User: The target is glucosamine 6-phosphate N-acetyltransferase: MEYKVVLGDWDSLQPPARLVRDEVFIQEQKVPVEEEWDDMDKECLHAVAYDKNGETLGTARLLPDGHIGRMAVRKIGRGFGVGGAMLKLLILQAKERGHKEVVLSAQIHAEKFYTRHGFVREGEEYMDAGIPHVQMRHVFV
The starting minibinder is: QIPEEDLEEMDEVLDRFYDLFDEAYEAGEWVDTESPEMQALFDRLDELEDRNPLFKAGDGFPYPN

Here is the predicted structure of the unmutated complex.
């Protein structure tokens, strides 16, 4: 597989981002449709991964306050490092904005992935959209 | 428990993968997962995951939150 990651605003990246979120969160993970969408997307920096055929593989977002969220990789894009690539770029952008840290709400079964990327668990587990989560923080040195 | 040697090897595999990603990204080039070096990294990752199922994160990585 050959892929690229692009960064952009919601106006440019909404169609591919919606496609991935619908497939992964709504269809695969059974997140209620009304819980997936919020008003923050227009405020975010988005990442989208795509292959050489123009097939969208994944998406993620960086909020103005340094939260990262909505990270999703389609089954066809898994196993090629796509999610880590998007995460690394958003962390770099947060650093370049002058944030001292980034924060995310990790699904428990993905906690080890974020730990490998320098995030540390904080606080108690909680349910969000029917899936157990924990807050994780990466403080820049 | 994951052996310390395997934790260190996982870190090395991931560090090299992200170096290759950074090179492609900065050059405006495709990330080529079919290159000999990239294939060798994925083979090492598969071996680590086979020895240590705790490296696997569900149906793949990364997971959305």
């Amino acid at each position: 597989m050959e892929y690229k990651v692009v960064l952009g605003d919601w106006d440019s990246l909404q169609p591919p981002a919606r496609l991935v979120r619908d497939e992964v969160f709504i269809q695969e993970q059974k997140v209620p449709v009304e819980e997936e969408w919020d008003d923050m997307d227009k405020e975010c920096l988005h990442a989208v991964a795509y292959d050489k055929n123009g097939e969208t593989l994944g998406t993620a977002r960086l909020l103005p306050d340094g939260h990262i969220g909505r990270m999703a990789v389609r089954k066809i894009g898994r196993g090629f490092g796509v999610g880590g690539a998007m995460l690394k770029l958003l962390i770099l952008q947060a650093k370049e904005r002058g944030h001292k840290e980034v924060v995310l709400s990790a699904q428990i079964h993905a906690e080890k992935f974020y730990t490998r990327h320098g995030f540390v668990r904080e606080g108690e587990e909680y349910m969000d959209a029917g899936i157990p989560h924990v807050q994780m923080r990466h403080v820049f040195v | 428990q994951i052996p310390e040697e395997d934790l260190e090897e996982m870190d090395e595999v991931l560090d090299r993968f992200y170096d290759l990603f950074d090179e492609a990204y900065e050059a405006g080039e495709w990330v080529d997962t079919e290159s000999p070096e990239m294939q060798a990294l994925f083979d090492r990752l598969d071996e680590l995951e086979d020895r240590n199922p705790l490296f696997k994160a569900g149906d793949g990585f990364p997971y959305p939150n």
Where does it sit?

Expert: Its first helix lies against target Gly81, Ala85, Lys88, Leu89 and Arg116. The following loop pairs with the target's N-terminal strand, and the tail reaches target Met71 and Phe113. All structures and binding effects here are computed, not measured. Each round mutates the template, the best design so far.

User: Round 1 is Y18N/D32K/T33D/P64W. What happens?

Expert: Binder Tyr18 hydrogen-bonds to target His117, while Asp32, Thr33 and Pro64 meet target Glu2, Met1 and Met71, respectively. Predicted affinity is far lower, and no reliable pose emerges. Losing Tyr18's ring may contribute.

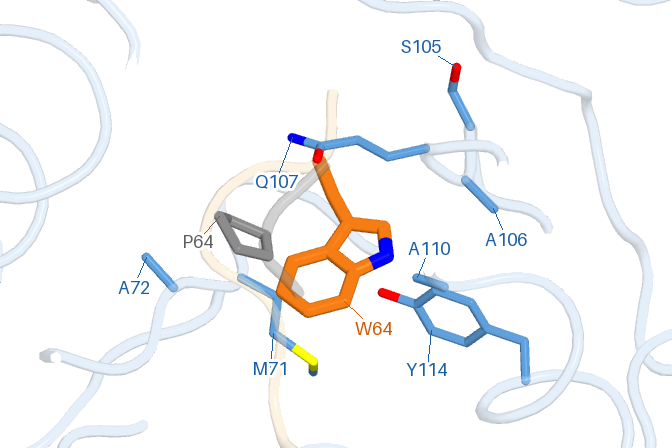
P64W, with the old side chain gray, the new orange, and target residues including Met71 and Ala72 blue. Here and below, any dashes link polar atoms that lie close in one sampled model; some don't hold up in repeat predictions, and the text doesn't count them.

User: And V31T/F42L/Y63W/P64L?

Expert: The original residues rest on target Tyr3, Phe80, His109 and Met71, in that order. The variant is a far poorer predicted binder. Its placement is uncertain, so contacts cannot explain why.

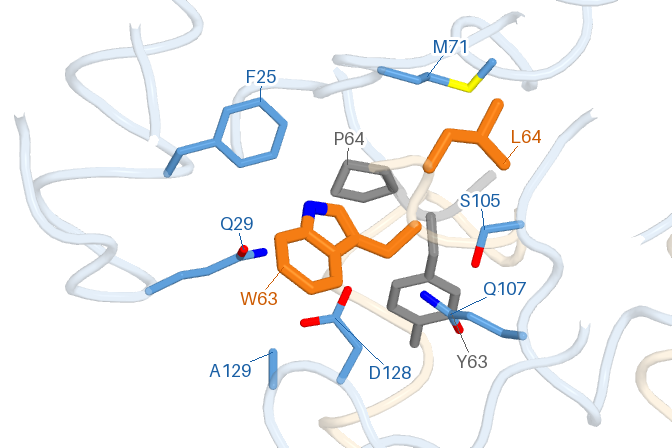
Y63W/P64L near target Phe25, Met71 and Gln107.

User: What about M10A/F21Q/Y25R/D32N?

Expert: Binder Phe21 covers target Val5, Ala85 and Leu89; binder Met10, Tyr25 and Asp32 touch target Arg116, Leu89 and Glu2. The calculation strongly disfavors the set and finds no dependable pose. Polar replacements probably suit that hydrophobic patch badly.

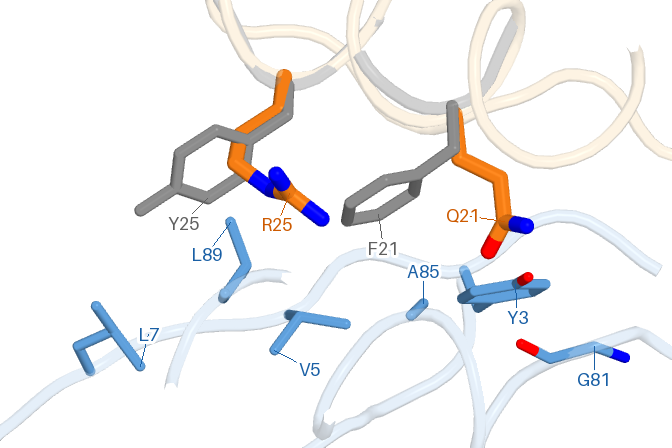
Y25R/F21Q overlaid on the template's pose, near target Val5, Ala85 and Leu89.

User: How does Y18T/F55W/A57N/P62M fare?

Expert: Binder Tyr18, Phe55 and Pro62 contact target His117, Arg116 and Phe113, and Ala57 grazes target His109. Predicted affinity is much lower. The binder shifts: Thr18 keeps only target Lys88, Trp55 skims target Lys112, and Asn57 and Met62 lack stable partners. Lost packing and hydrogen bonds are the likely cost.

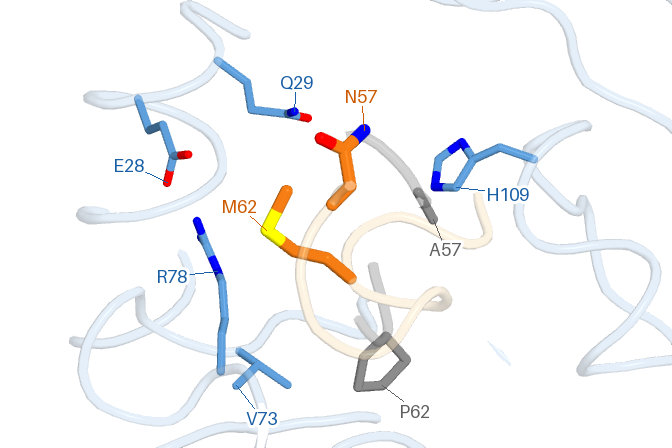
P62M/A57N near target Glu28, Arg78 and His109, with the template overlaid on the new pose.

User: What does Y18H/Y25F/D32K/P62H do?

Expert: It replaces residues touching target His117, Leu89, Glu2 and Phe113, and gives a much poorer predicted binder with no trustworthy pose. Lysine should relieve repulsion from target Glu2, but any benefit appears outweighed.

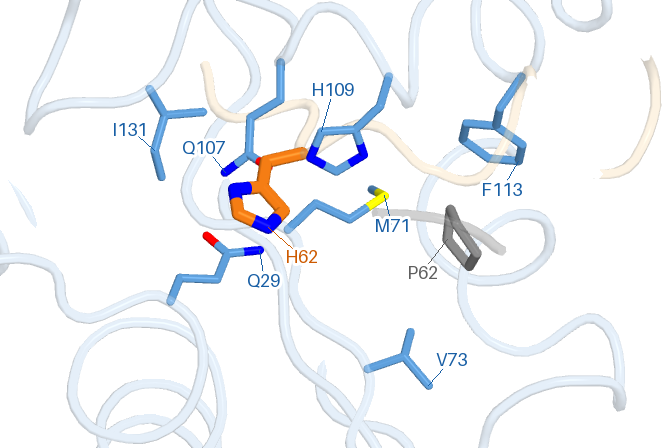
P62H overlaid on the template's pose, near target Met71 and Phe113.

User: And F17L/E29I/V31T/P64A?

Expert: Binder Phe17, Val31 and Pro64 lie against target Gly81, Tyr3 and Met71, while Glu29 brushes target Lys4. This round is heavily disfavored by the calculation. The pose is unresolved, though smaller side chains at 17 and 64 could leave gaps.

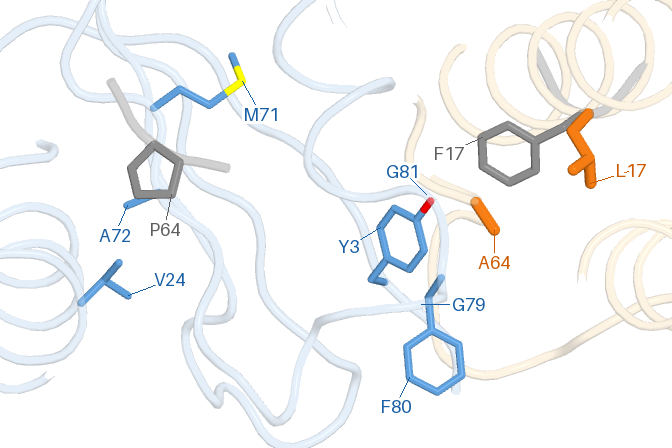
P64A/F17L overlaid on the template's pose, near target Met71, Ala72 and Gly81.

User: What about W30E/F42Y/G58F/P64R?

Expert: Binder Trp30 spans target Glu2 to Lys4 and Tyr50 to Lys52. Binder Phe42 and Pro64 meet target Phe80 and Met71; Gly58 has no regular partner. Predicted affinity is far lower, without a credible pose. Glutamate plausibly sacrifices broad packing while adding charge near target Glu2 and Asp51.

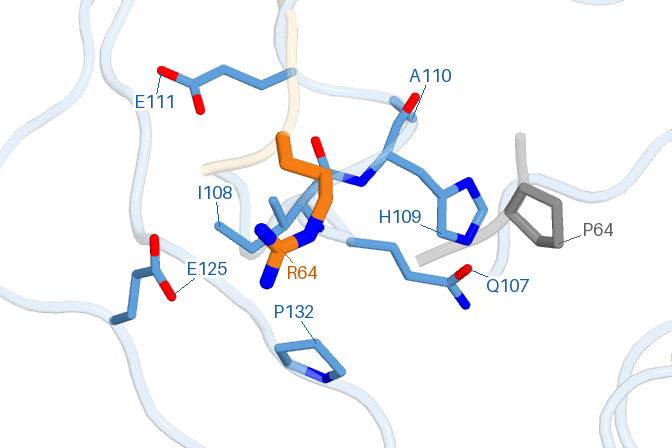
P64R overlaid on the template's pose, near target Gln107 and Glu111.

User: How about F17Q/F21I/D32Y/F42E?

Expert: The binder's phenylalanines cover target Gly81, Ala85 and Phe80, and its Asp32 adjoins target Glu2. The result is a far poorer predicted binder that cannot be placed reliably. Stripping those rings together probably removes too much nonpolar surface.

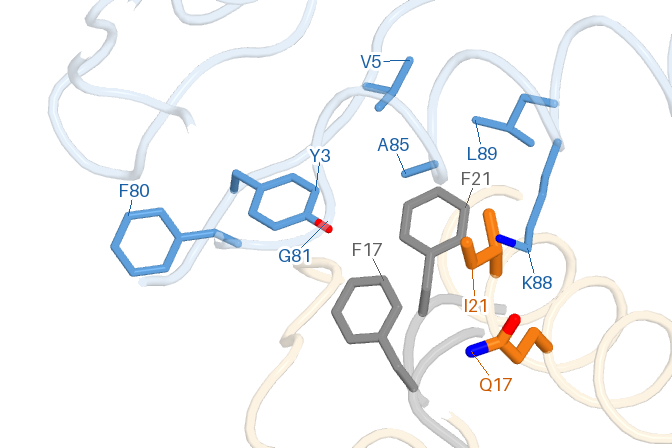
F21I/F17Q near target Phe80, Gly81 and Ala85.

User: Round 9 is F21K/D32A/L54V/F55Y. What follows?

Expert: Binder Phe21, Asp32 and Phe55 contact target Leu89, Glu2 and Arg116; Leu54 just reaches target Lys112. The calculation strongly disfavors these mutations, leaving the pose uncertain. A charge facing the hydrophobic patch is one possible cause.

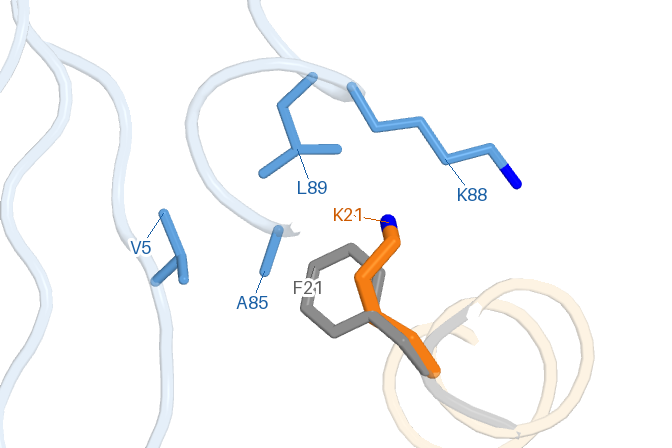
F21K overlaid on the template's pose, near target Val5, Ala85 and Leu89.

User: And F21W/V31W/A57H/Y63H?

Expert: Binder Phe21 sits on that patch, Val31 pairs its backbone with target Tyr3, and Tyr63 and, faintly, Ala57 touch target His109. Predicted affinity is much lower. Both tryptophans preserve the old contacts and His57 still grazes target His109, but His63 moves to target Arg78. Hydrogen bonds to target His117 and Met71 disappear, which may explain the drop.

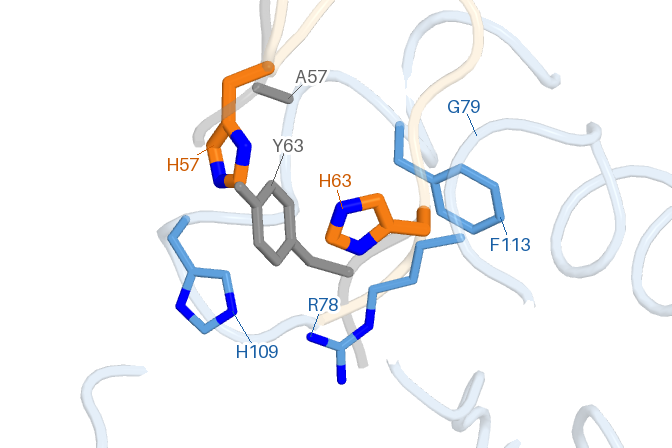
Y63H/A57H near target Arg78 and His109, with the template overlaid on the new pose.

User: What comes of F21L/L54D/Y63R/P64F?

Expert: The outgoing residues meet the target's hydrophobic patch, Lys112 (lightly), His109 and Met71. This is a poorer predicted binder. In a shifted pose, Leu21 retains only target Ala85, Arg63 has no lasting partner, and Asp54 and Phe64 make glancing contacts. Thinner packing seems responsible.

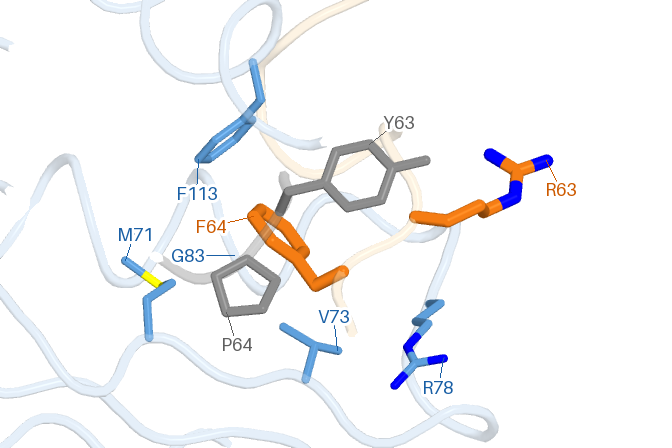
P64F/Y63R near target Gly83 and Phe113, with the template overlaid on the new pose.

User: And F21A/Y25F/V31L/Y63L?

Expert: Binder Phe21 and Tyr25 share target Leu89, while Val31 and Tyr63 touch target Tyr3 and Ala110. Predicted affinity is far lower, and no pose is convincing. Alanine is probably too small to cover the patch.

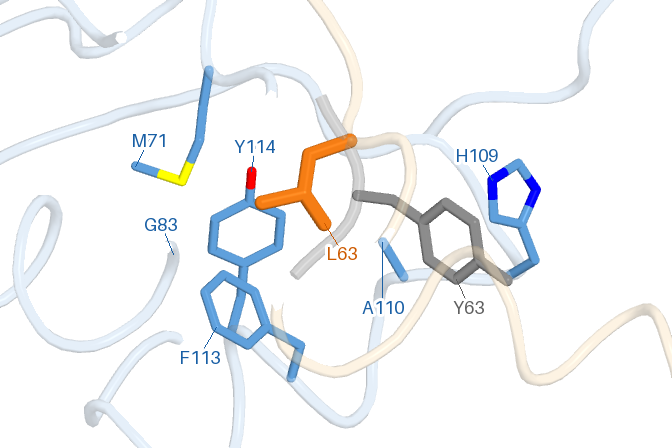
Y63L near target His109, Ala110 and Phe113.

User: What about L14K/E29R/E34R/P64E?

Expert: Binder Leu14 and Pro64 lean on target Arg116 and Met71, Glu29 skims target Lys4, and Glu34 hydrogen-bonds to target Met1. The calculation sharply disfavors the combination and settles on no pose. The added positive charges might repel target Arg116 and Lys4.

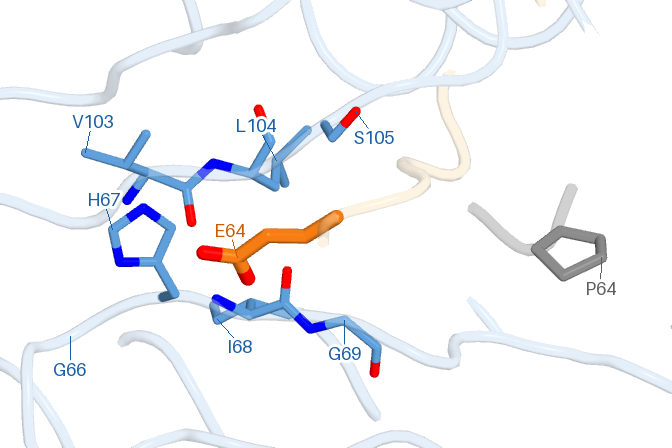
P64E overlaid on the template's pose, near target Ile68, Gly69 and Ser105.

User: How does L14A/F21H/D59V/F61W fare?

Expert: Binder Leu14, Phe21 and Phe61 touch target Arg116, Ala85 and Gly81; Asp59 lies near the like-charged target Glu28. It is a much poorer predicted binder, with no clear placement. Reduced hydrophobic contact may outweigh any relief of repulsion.

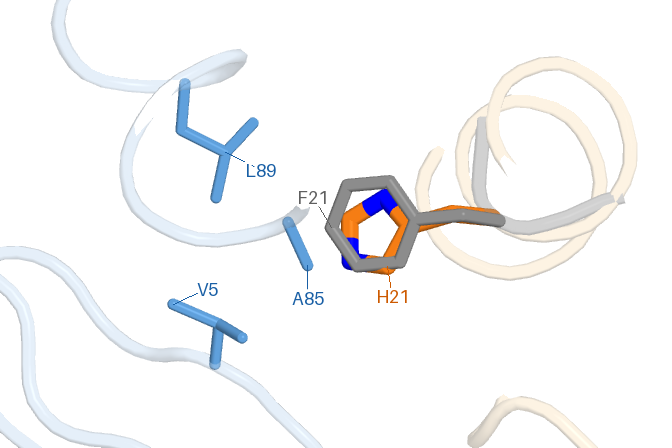
F21H overlaid on the template's pose, near target Val5, Ala85 and Leu89.

User: And M10A/F17Y/F42L/K56V?

Expert: Binder Met10, Phe17 and Phe42 rest on target Arg116, Gly81 and Phe80; Lys56 has no consistent partner. Predicted affinity is higher, and this becomes the template.

Tyr17 keeps its ring against target Gly81 and adds hydrogen bonds to target Tyr3 and the Phe80 backbone. Leu42 still meets target Phe80, Ala10 loses contact, and Val56 brushes target Lys112, Phe113 and Arg116. As the pose shifts, binder Asp11 gains a salt bridge to target Arg116, though binder Phe55 and Asn65 lose backbone hydrogen bonds.

The new hydroxyl is a plausible contributor, but no variant isolates it. M10A and F42L also appeared in disfavored sets, so a combination's outcome says little about each member.

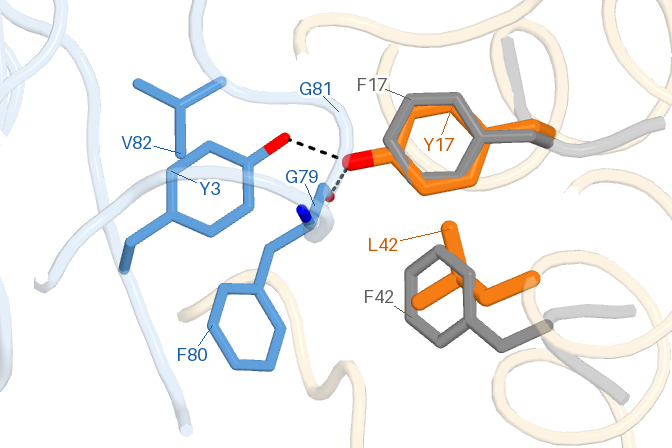
F17Y/F42L near target Tyr3, Phe80 and Gly81.

User: What does D11N/D22L/L54G/N65Q do?

Expert: Binder Asp11 and Asp22 form salt bridges with target Arg116 and Lys88; Leu54 and Asn65 lightly touch the target around Lys112 and Ser105. The variant is a better predicted binder than the template and replaces it.

Asn11 hydrogen-bonds to target Arg116, Leu22 lies against target Leu92, and Gln65 has no stable contact. The pose moves again, with the Gly54 backbone bonding to target Lys112, the Val56 and Ala57 backbones bonding to target Arg116, and Phe61 reaching target Met71. Glycine's flexibility may let the loop settle closer while leucine extends the hydrophobic contact, but their effects cannot be separated.

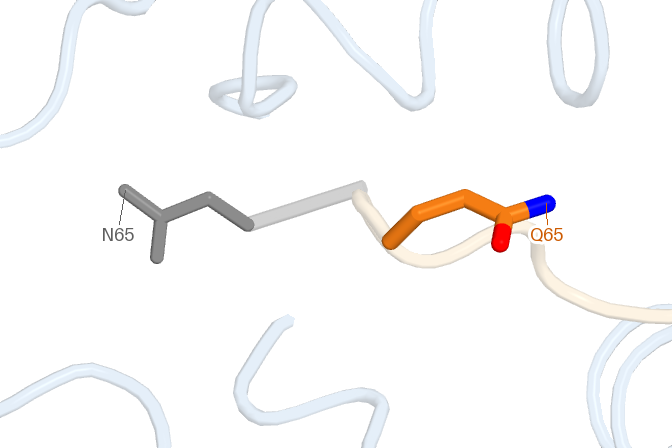
N65Q, with the template overlaid on the new pose and no target residue close enough to draw.

User: Which design is best overall?

Expert: The one carrying M10A/F17Y/F42L/K56V and D11N/D22L/L54G/N65Q is a far better predicted binder than the start, with a confidently modelled interface. Its sequence is: QIPEEDLEEANEVLDRYYDLFLEAYEAGEWVDTESPEMQALLDRLDELEDRNPGFVAGDGFPYPQ

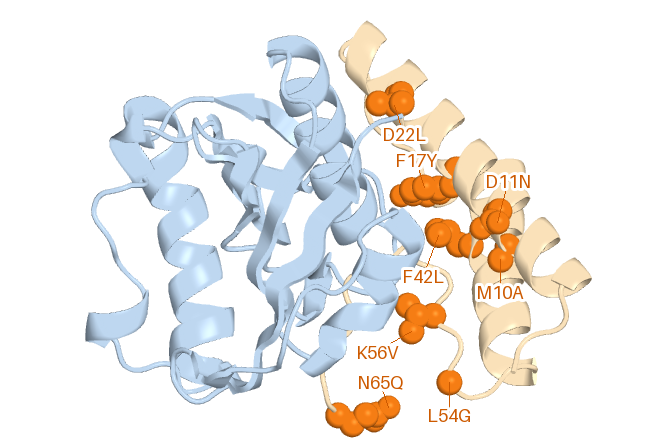
The final complex, with the target pale blue, the binder pale orange and mutated side chains as orange spheres.

User: What does this target want from a binder?

Expert: The predictions favor an aromatic helix face: Tyr17 bonding to target Tyr3 and Phe80, Tyr18 bonding to target His117, and Phe21 and Tyr25 covering the patch around target Leu89. Binder leucines at 22 and 42 suit target Leu92 and Phe80. Along the target's N-terminus, the binder uses Trp30's broad ring and backbone pairing from Val31 and Thr33. Its polar Asn11 and the backbone from Gly54 to Ala57 offer hydrogen bonds to target Arg116 and Lys112, while its Phe61 and Pro62 cover target Phe113.

The calculation disfavors every set that replaces binder Tyr18, Phe21, Trp30, Val31, Asp32 or any of Pro62 to Pro64. Since mutations always came in groups, these are cautions rather than individual verdicts. Above all, the predictions suggest avoiding small or charged replacements for the rings on the first helix.